# Side-chain replacements in an antibody Fv modelled against human ARHGEF33

Target, from human Rho guanine nucleotide exchange factor 33 (ARHGEF33): KRQTVALELLESERKYVINISLILKIKATFQGSDGKRNSKERSLFPGSLRYLVQQHLDLLHALQERVLKWPRQGVLGDLFLKLTNDENNFLDYYVAYLRDLPECISLVHVVVLKEGDEEIKSDIYTLFFHIVQRIPEYLIHLQNVLKFTEQEHPDYYLLLVCVQRLRVFISHYTLL

Starting Fv: VH: QVQLVESGGGVVQPGRSLRLSCTASGFTFSIYWMHWVRQAPAKGLEWVADISYDGRFKYYADSVKGRFTFSRDNSQDTLYLQLNSLRPEDTAVYYCARYSFYETGYDAFDIWGQGTMVTVSS VL: AIRMTQSPSSFSASTGDRVTITCRASDGISNYVAWYQQKSGKAPKFLIYAASTLQSGVPSRFSGSGSGTDFTLTINSLQSEDFATYYCQQYYSYPYTFGQGTRVEIT

Computed backbone of the complex, before any changes:
């Protein structure tokens, strides 16, 4: 059962990374016109976006290696401890993302309305918000892994720390 | 054994059409953005078009926009480039290329096919 | 479109030489630069991404540097297999564009 929920986490991460990679391509359609023409131009996309996408991709690679070669006592907690470690700025970059997002949404709304493409606007908003929701989704996945983890298992206390870190983060930034 | 194999090139008169194909193997095709890049004889490389992993988003160079149509069939791991209203300046070797995002985190082209030659002459 | 201008257009060199190729973007592109090697009759080979990061399997004699608008590819000790045409490419914005190429020829 631990292996089953670990595979669900891996598959969820694959779908997430595929989905959010689209936002970088959409960003590239606007970057040629973003050449520092005047002081009125503002970033249509959060400044931490590139960093966050890279961190999610790195997590995907680590999950693939760990989960597809699942040992008898497979461990996931170390991967998320590394990701959420105080010396890794991952959660700080998420805070920056959340702070930038309202202005970015407002600017995308204005720019996309001028071009009249409602489908692209909906896609951009969906992608922006999926990044917001990914931290709560990690919490749910790790709680499910923990549910099937016996107290004697090497992953037990690693997962407890990870779950607590994510709960604290979510409570401070009202991500739920 | 990651491989891209192009086909469908040939010699045609101006105004005619060709359809190029690119068959992928050795990787999970359906999660990659894919590209066409061309190279005129004794000239440099020119990006032509790309297509999203699901085929929903397509971008074209201005020189081919409105004339070329990019598509993909993920069930057969195959790309198609429909070349309409061909002009002599479209004469080139056409390469398909794979977007390197999942390997590098960046948009460079890490895997290329061998190319297929398109000659447009009057 | 962002223009990529390479220099020199061609370069004669001997094995063991240090070769430097430059690439200038018409607008700021951060580090969104790749370099490719192309031998006659062959497809381009991916060498460098993010201006300075070597792709897996590329010899350490190759190096890249630069940010913003000015970028450099260096081959520190040219080998016989390095005689080829080299291209820079920006992937900062659509349309993606390549430099005109630099041919490195044997003296």
């Amino acid at each position: 059962k631990r292996q089953t929920v670990a595979l669900e986490l891996l598959e969820s991460e694959r779908k997430y990374v595929i989905n959010i990679s689209l936002i970088l391509k959409i960003k590239a359609t606007f970057q040629g016109s973003d050449g520092k023409r005047n002081s009125k131009e503002r970033s249509l996309f959060p400044g931490s976006l590139r960093y966050l996408v890279q961190q999610h991709l790195d997590l995907l690679h680590a999950l693939q290696e760990r989960v597809l070669k699942w040992p008898r006592q497979g461990v996931l907690g170390d991967l998320f401890l590394k990701l959420t470690n105080d010396e890794n700025n991952f959660l700080d970059y998420y805070v920056a993302y959340l702070r930038d997002l309202p202005e970015c949404i407002s600017l995308v709304h204005v720019v996309v309305l001028k071009e009249g493409d409602e489908e692209i606007k909906s896609d951009i908003y969906t992608l922006f918000f999926h990044i917001v929701q990914r931290i709560p989704e990690y919490l749910i996945h790790l709680q499910n892994v923990l549910k099937f983890t016996e107290q004697e298992h090497p992953d037990y206390y690693l997962l407890l720390v990870c779950v607590q870190r994510l709960r604290v983060f979510i409570s401070h930034y009202t991500l739920l | 054994q990651v491989q891209l194999v192009e086909s469908g090139g040939g010699v045609v008169q101006p105004g005619r059409s060709l359809r190029l194909s690119c068959t992928a193997s050795g990787f999970t095709f359906s999660i990659y953005w894919m590209h066409w890049v061309r190279q005129a004889p004794a000239k440099g490389l020119e990006w032509v078009a790309d297509i999203s992993y699901d085929g929903r988003f397509k971008y074209y160079a201005d020189s081919v926009k409105g004339r070329f149509t990019f598509s993909r069939d993920n069930s057969q791991d195959t790309l198609y480039l429909q070349l309409n209203s061909l002009r002599p300046e479209d004469t080139a070797v056409y390469y398909c290329a794979r977007y390197s995002f999942y390997e590098t985190g960046y948009d460079a082209f890490d895997i290329w096919g061998q190319g297929t030659m398109v000659t447009v002459s009057s | 479109a962002i223009r990529m201008t390479q220099s020199p257009s061609s370069f004669s060199a001997s094995t063991g030489d240090r070769v430097t190729i430059t690439c200038r973007a018409s607008d700021g592109i951060s580090n969104y630069v790749a370099w490719y090697q192309q031998k006659s009759g062959k497809a381009p080979k991916f060498l460098i991404y993010a201006a300075s990061t070597l792709q897996s399997g590329v010899p350490s004699r190759f190096s890249g540097s630069g940010s913003g608008t000015d970028f450099t590819l260096t081959i520190n000790s040219l080998q016989s297999e390095d005689f080829a045409t080299y291209y820079c490419q920006q992937y900062y914005s659509y349309p993606y564009t390549f430099g005109q190429g630099t041919r490195v020829e044997i003296t």

The site is a largely helical surface with an adjoining loop. Target Lys25 is surrounded by aromatic side chains from both antibody chains and forms salt bridges with heavy Asp50 and heavy Asp107. The heavy chain also covers target Ile18, Leu22, Leu24 and Val53, while the light chain reaches the loop at target Gln31.

Numbering is sequential along each chain rather than by an antibody scheme. Binder residues are labelled heavy or light, and all others belong to the target. Every structure and binding effect described here is a computational prediction, not a measurement.

## Heavy Tyr106 to Trp

Replacing heavy Tyr106 with Trp in CDR-H3 leaves predicted affinity about level with the starting design. Either ring lies against target Arg50, so the larger indole appears to add little. Nearby contacts are both gained and lost, and the starting design remains the current lead.

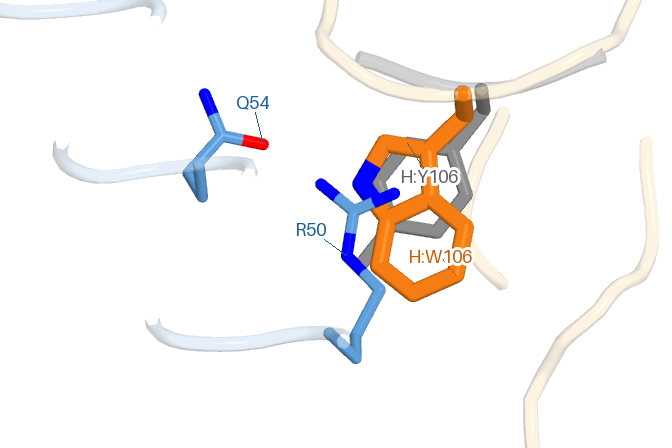
Heavy Tyr106 to Trp beside target Arg50 and Gln54, with the old side chain gray, the new one orange and target residues blue. In every panel, a dashed line is a polar contact in that particular model; some don't hold up in repeat predictions, and the text doesn't count them.

## Heavy Arg56 to Lys

The CDR-H2 mutant heavy Arg56 to Lys is predicted to bind about as well as the current lead. Lysine preserves the salt bridge to target Asp123, which suggests that either positive group can serve here. The replacement is not kept.

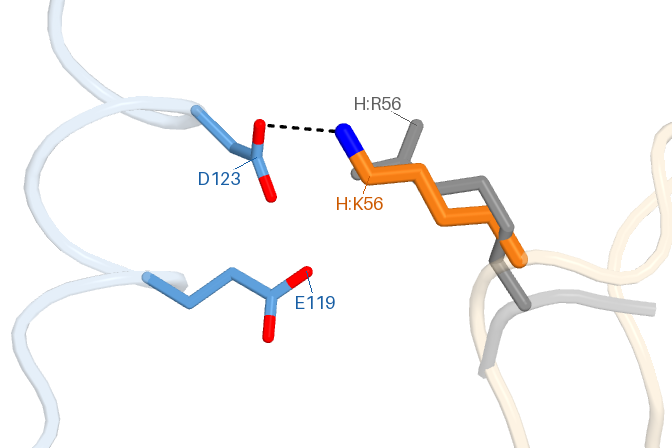
Heavy Arg56 to Lys, with target Glu119 and Asp123.

## Heavy Tyr102 to His and heavy Tyr106 to Phe

When heavy Tyr102 to His and heavy Tyr106 to Phe are combined in CDR-H3, predicted affinity decreases sharply. In the current lead, heavy Tyr102 rests on target Ile18 and hydrogen bonds through its backbone to His61, while heavy Tyr106 meets Arg50. The mutant cannot be placed reliably on the target, so no new contacts explain the loss. The tolerance of Trp at heavy position 106 casts some suspicion on the histidine, but neither replacement is tested alone. Both are dropped.

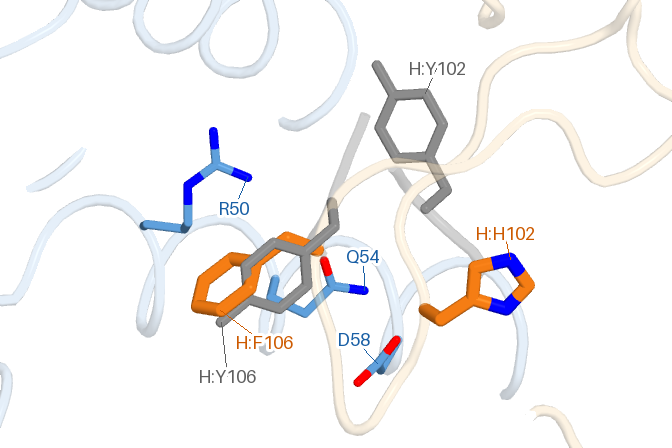
Heavy Tyr102 to His and heavy Tyr106 to Phe near target Arg50, Gln54 and Asp58, with the old binder superposed on the new pose.

## Heavy Phe57 to Trp

Heavy Phe57 to Trp, in CDR-H2, makes no appreciable difference to predicted affinity. The indole retains the phenyl ring's contact with target Leu22 and extends to Thr29. Covering more surface is apparently not enough here, and the current lead stands.

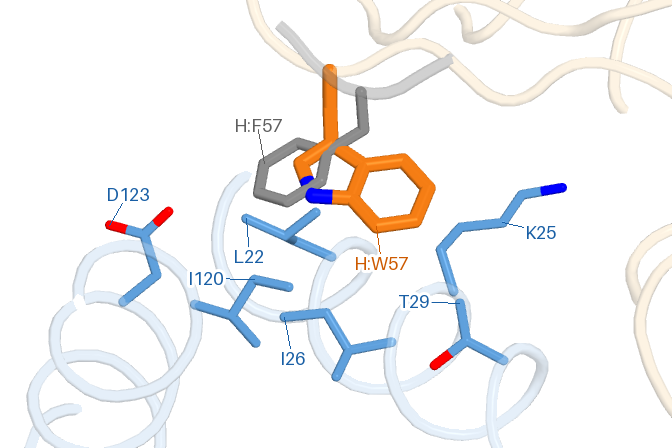
Heavy Phe57 to Trp among target Leu22, Lys25, Ile26, Thr29, Ile120 and Asp123.

## Heavy Phe57 to Tyr

With heavy Phe57 to Tyr, predicted affinity increases slightly. The ring still covers target Leu22 and now also meets Ile26, while the added hydroxyl hydrogen bonds to Asp123. Elsewhere, light Ser93 gains a hydrogen bond to the backbone of target Gln31. The small benefit plausibly comes from adding a polar contact without giving up hydrophobic packing. This mutant becomes the current lead.

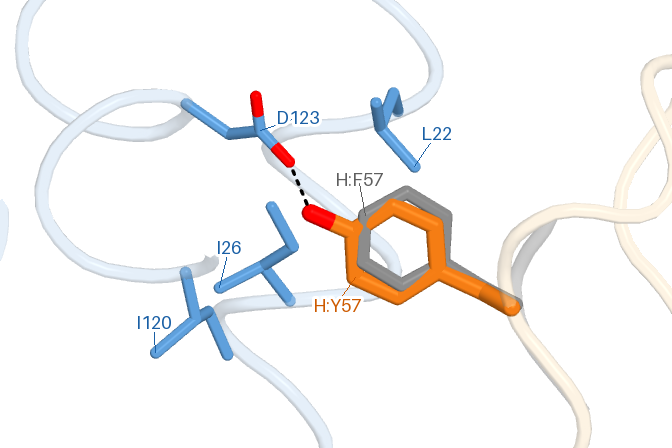
Heavy Phe57 to Tyr, with target Leu22, Ile26, Ile120 and Asp123.

## Heavy Tyr59 to Asn and light Tyr92 to Gln

Predicted affinity holds steady when heavy Tyr59 to Asn in CDR-H2 accompanies light Tyr92 to Gln in CDR-L3. Heavy Tyr59 lies against target Thr29, and light Tyr92 contacts Gln31 and hydrogen bonds to it through the backbone. The smaller amides only graze these partners, while heavy Tyr99 gains a hydrogen bond to target Lys25. Either the rings contribute little or adjustments elsewhere offset their loss. Neither replacement is carried forward.

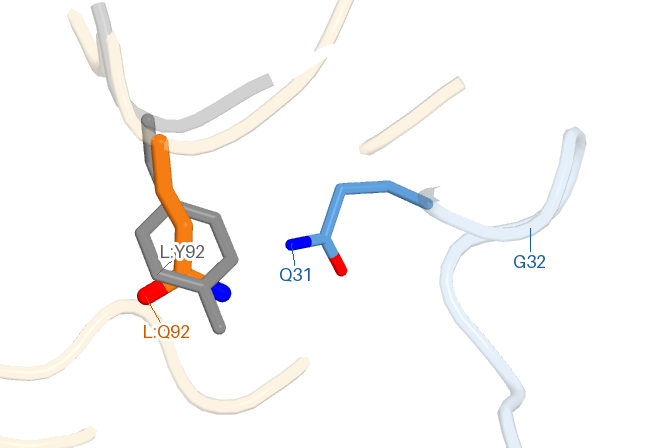
Light Tyr92 to Gln beside target Gln31 and Gly32.

## Heavy Tyr99 to Ser and heavy Phe101 to Leu

The CDR-H3 mutant carrying heavy Tyr99 to Ser and heavy Phe101 to Leu is predicted to bind far worse. Heavy Tyr99 flanks target Lys25, whereas serine finds no stable partner. Heavy Phe101 sits among target Ser21, Leu24, Val53 and Leu57, whereas leucine meets Ile18 and Ser21. The Fv also shifts, and heavy Tyr102 loses its backbone hydrogen bond to target His61. Shrinking both side chains may unseat the loop, although their shares of the loss cannot be separated. The current lead is retained.

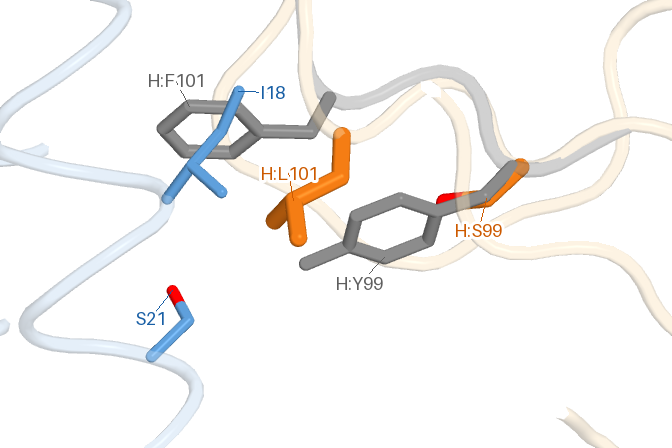
Heavy Phe101 to Leu and heavy Tyr99 to Ser near target Ile18 and Ser21, with the old binder superposed on the new pose.

## Heavy Tyr99 to Asp and light Asp27 to Glu

When heavy Tyr99 to Asp in CDR-H3 is paired with light Asp27 to Glu in CDR-L1, predicted affinity increases greatly. Heavy Asp99 exchanges aromatic packing against target Lys25 for a salt bridge, although heavy Asp107 loses its own bridge to that lysine. Light Asp27 scarcely reaches target Gly32, but glutamate, longer by a methylene, settles against it and hydrogen bonds to both the backbone and side chain of Ser33.

A better placed charge at Lys25, a longer reach to the target loop, or both could account for the gain. The two replacements enter the current lead together.

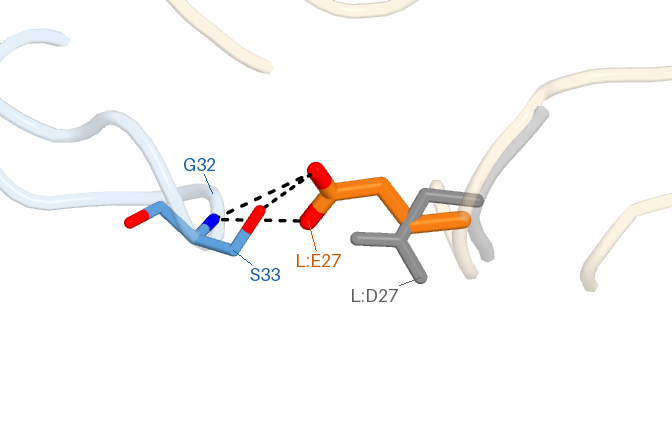
Light Asp27 to Glu beside target Gly32 and Ser33.

## Heavy Ile31 to Lys

Heavy Ile31 to Lys, in CDR-H1, leaves predicted affinity essentially unchanged. Lysine maintains the contact with target Ile18 but brings a positive charge close to Arg14. Any repulsion may be weak, or balanced by gains such as a hydrogen bond from heavy Trp33 to target Ser21. The mutant is set aside.

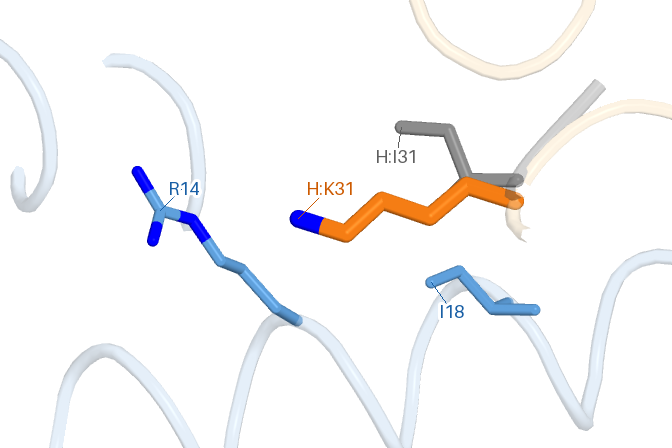
Heavy Ile31 to Lys, with target Arg14 and Ile18.

## Light Ser93 to Asn

With light Ser93 to Asn in CDR-L3, the Fv is predicted to bind neither better nor worse. Asparagine stays against target Gln31 but trades serine's hydrogen bond with that backbone for one with Arg42. Heavy Asp107 recovers its salt bridge to target Lys25, while light Glu27 loses its hold on Gly32 and the Ser33 backbone. These exchanges seem to cancel, and the current lead keeps serine.

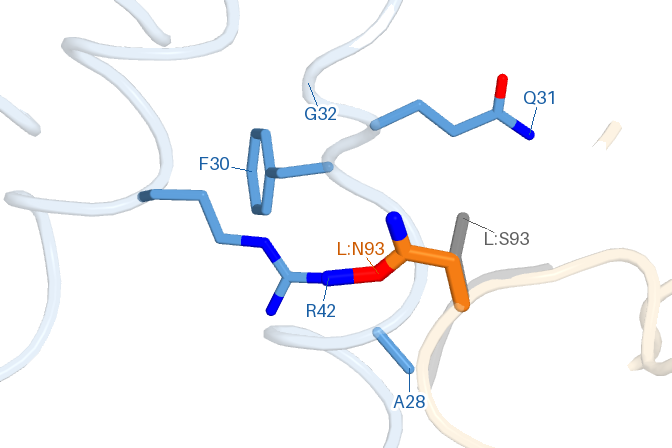
Light Ser93 to Asn among target Ala28, Phe30, Gln31, Gly32 and Arg42.

## Heavy Ile31 to Tyr

The mutant heavy Ile31 to Tyr is predicted to bind better than the current lead. Tyrosine preserves the contact with target Ile18 and also lies against Arg14, to which it hydrogen bonds. A neutral ring with a hydroxyl probably suits this junction of hydrophobic and charged surface better than isoleucine or lysine does. Nearby, heavy Tyr53 gains packing against target Asn19, though light Glu27 loses a hydrogen bond to Ser33. The replacement is carried forward.

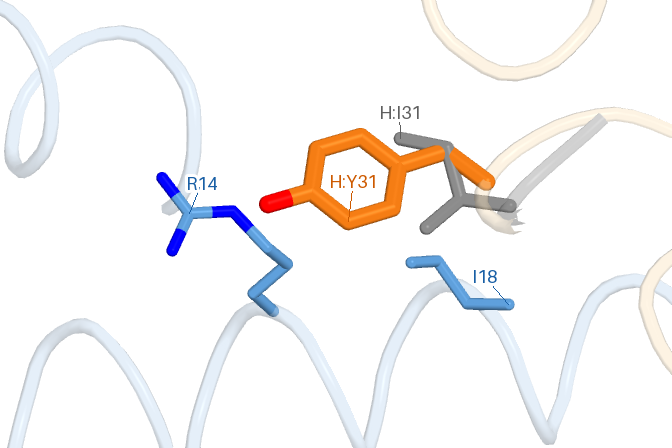
Heavy Ile31 to Tyr, with target Arg14 and Ile18.

## Heavy Tyr31 to Trp

Predicted affinity barely moves on changing heavy Tyr31 to Trp. The indole spans target Arg14 and Ile18 as tyrosine does, but without the hydrogen bond. This suggests that aromatic packing matters more here than the hydroxyl, although new contacts from heavy Tyr102 to target Arg14 and Gln64 could be compensating. Tyrosine stays in the current lead.

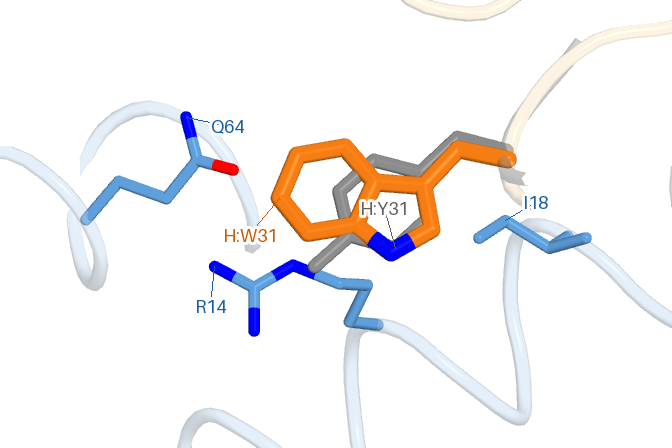
Heavy Tyr31 to Trp, with target Arg14, Ile18 and Gln64.

## Heavy Phe101 to Ser

With heavy Phe101 to Ser in CDR-H3, predicted affinity decreases. The phenyl ring nestles among target Val17, Ser21, Leu24 and Val53, whereas serine merely brushes Leu57. Heavy Asp50 also loses its salt bridge to target Lys25, and hydrogen bonds to Ser21 and Asn19 disappear. The ring likely both fills a mostly hydrophobic patch and steadies its neighbours. The replacement is rejected.

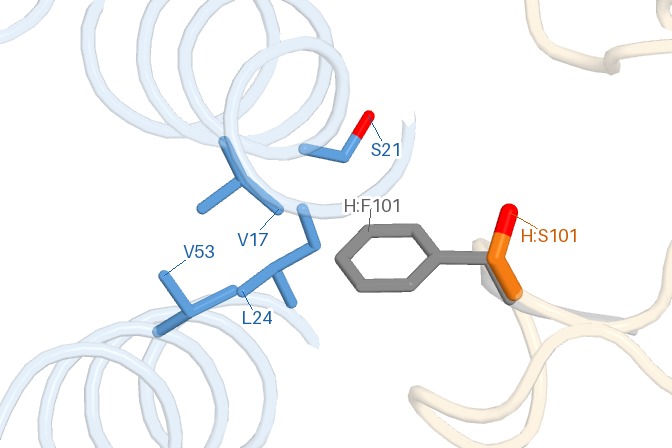
Heavy Phe101 to Ser among target Val17, Ser21, Leu24 and Val53.

## Heavy Tyr57 to Val and heavy Asp107 to Glu

Combining heavy Tyr57 to Val in CDR-H2 with heavy Asp107 to Glu in CDR-H3 gives much the same predicted affinity. Valine still touches target Leu22 but gives up the packing and hydrogen bond with Asp123. Glutamate lies along target Leu24 and Lys25, and the salt bridge moves from Lys25 to Arg50. The replacements may each be nearly neutral or may offset one another. Neither is adopted.

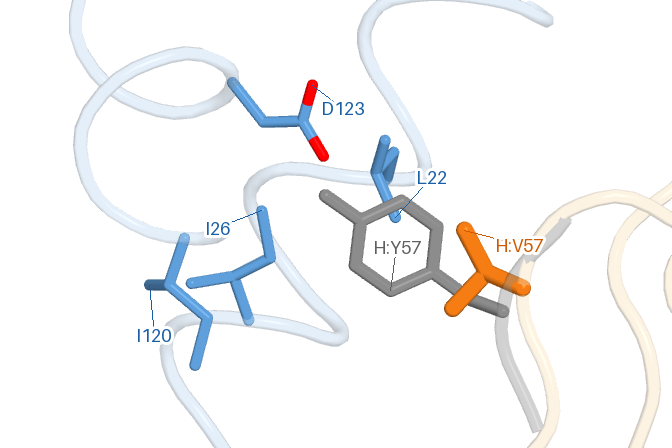
Heavy Tyr57 to Val, with target Leu22, Ile26, Ile120 and Asp123.

## The combined replacements

The best design in the series carries heavy Ile31 to Tyr, heavy Phe57 to Tyr, heavy Tyr99 to Asp and light Asp27 to Glu. It is predicted to bind far better than the starting Fv, and its interface is modelled with confidence.

Final Fv: VH: QVQLVESGGGVVQPGRSLRLSCTASGFTFSYYWMHWVRQAPAKGLEWVADISYDGRYKYYADSVKGRFTFSRDNSQDTLYLQLNSLRPEDTAVYYCARDSFYETGYDAFDIWGQGTMVTVSS VL: AIRMTQSPSSFSASTGDRVTITCRASEGISNYVAWYQQKSGKAPKFLIYAASTLQSGVPSRFSGSGSGTDFTLTINSLQSEDFATYYCQQYYSYPYTFGQGTRVEIT

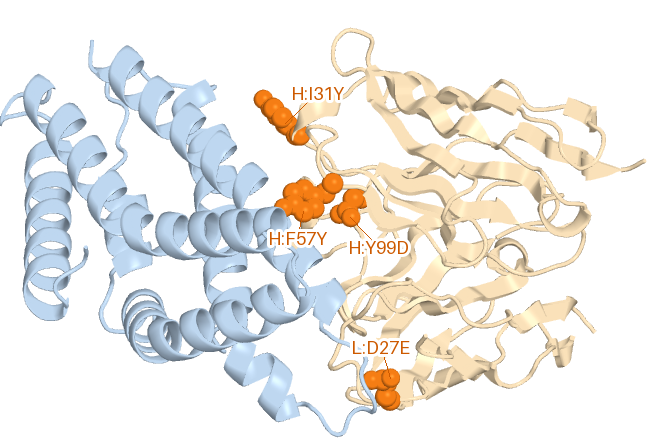
The whole final complex, with the target pale blue, the binder pale orange and side chains that differ from the start as orange spheres.

## What the target wants from a binder

The predictions favor acidic and aromatic side chains around target Lys25. Heavy Asp50, heavy Asp99 and heavy Asp107 supply the charge, while heavy Trp33, light Tyr94 and light Tyr96 enclose it. The largest predicted gain comes from heavy Asp99 jointly with light Glu27, which reaches the loop at target Gly32.

Along the helices, the predictions favor Phe at heavy position 101 and a large aromatic, Tyr or Trp, at heavy position 31 across target Arg14 and Ile18. Near target Asp123, Tyr has a slight edge over Phe at heavy position 57, and either Arg or Lys serves at heavy position 56.

They argue against a small polar residue at heavy position 101, against heavy Ser99 with heavy Leu101, and against heavy His102 with heavy Phe106. Bulk alone is not rewarded, since Trp at heavy position 57 or 106 brings no predicted benefit.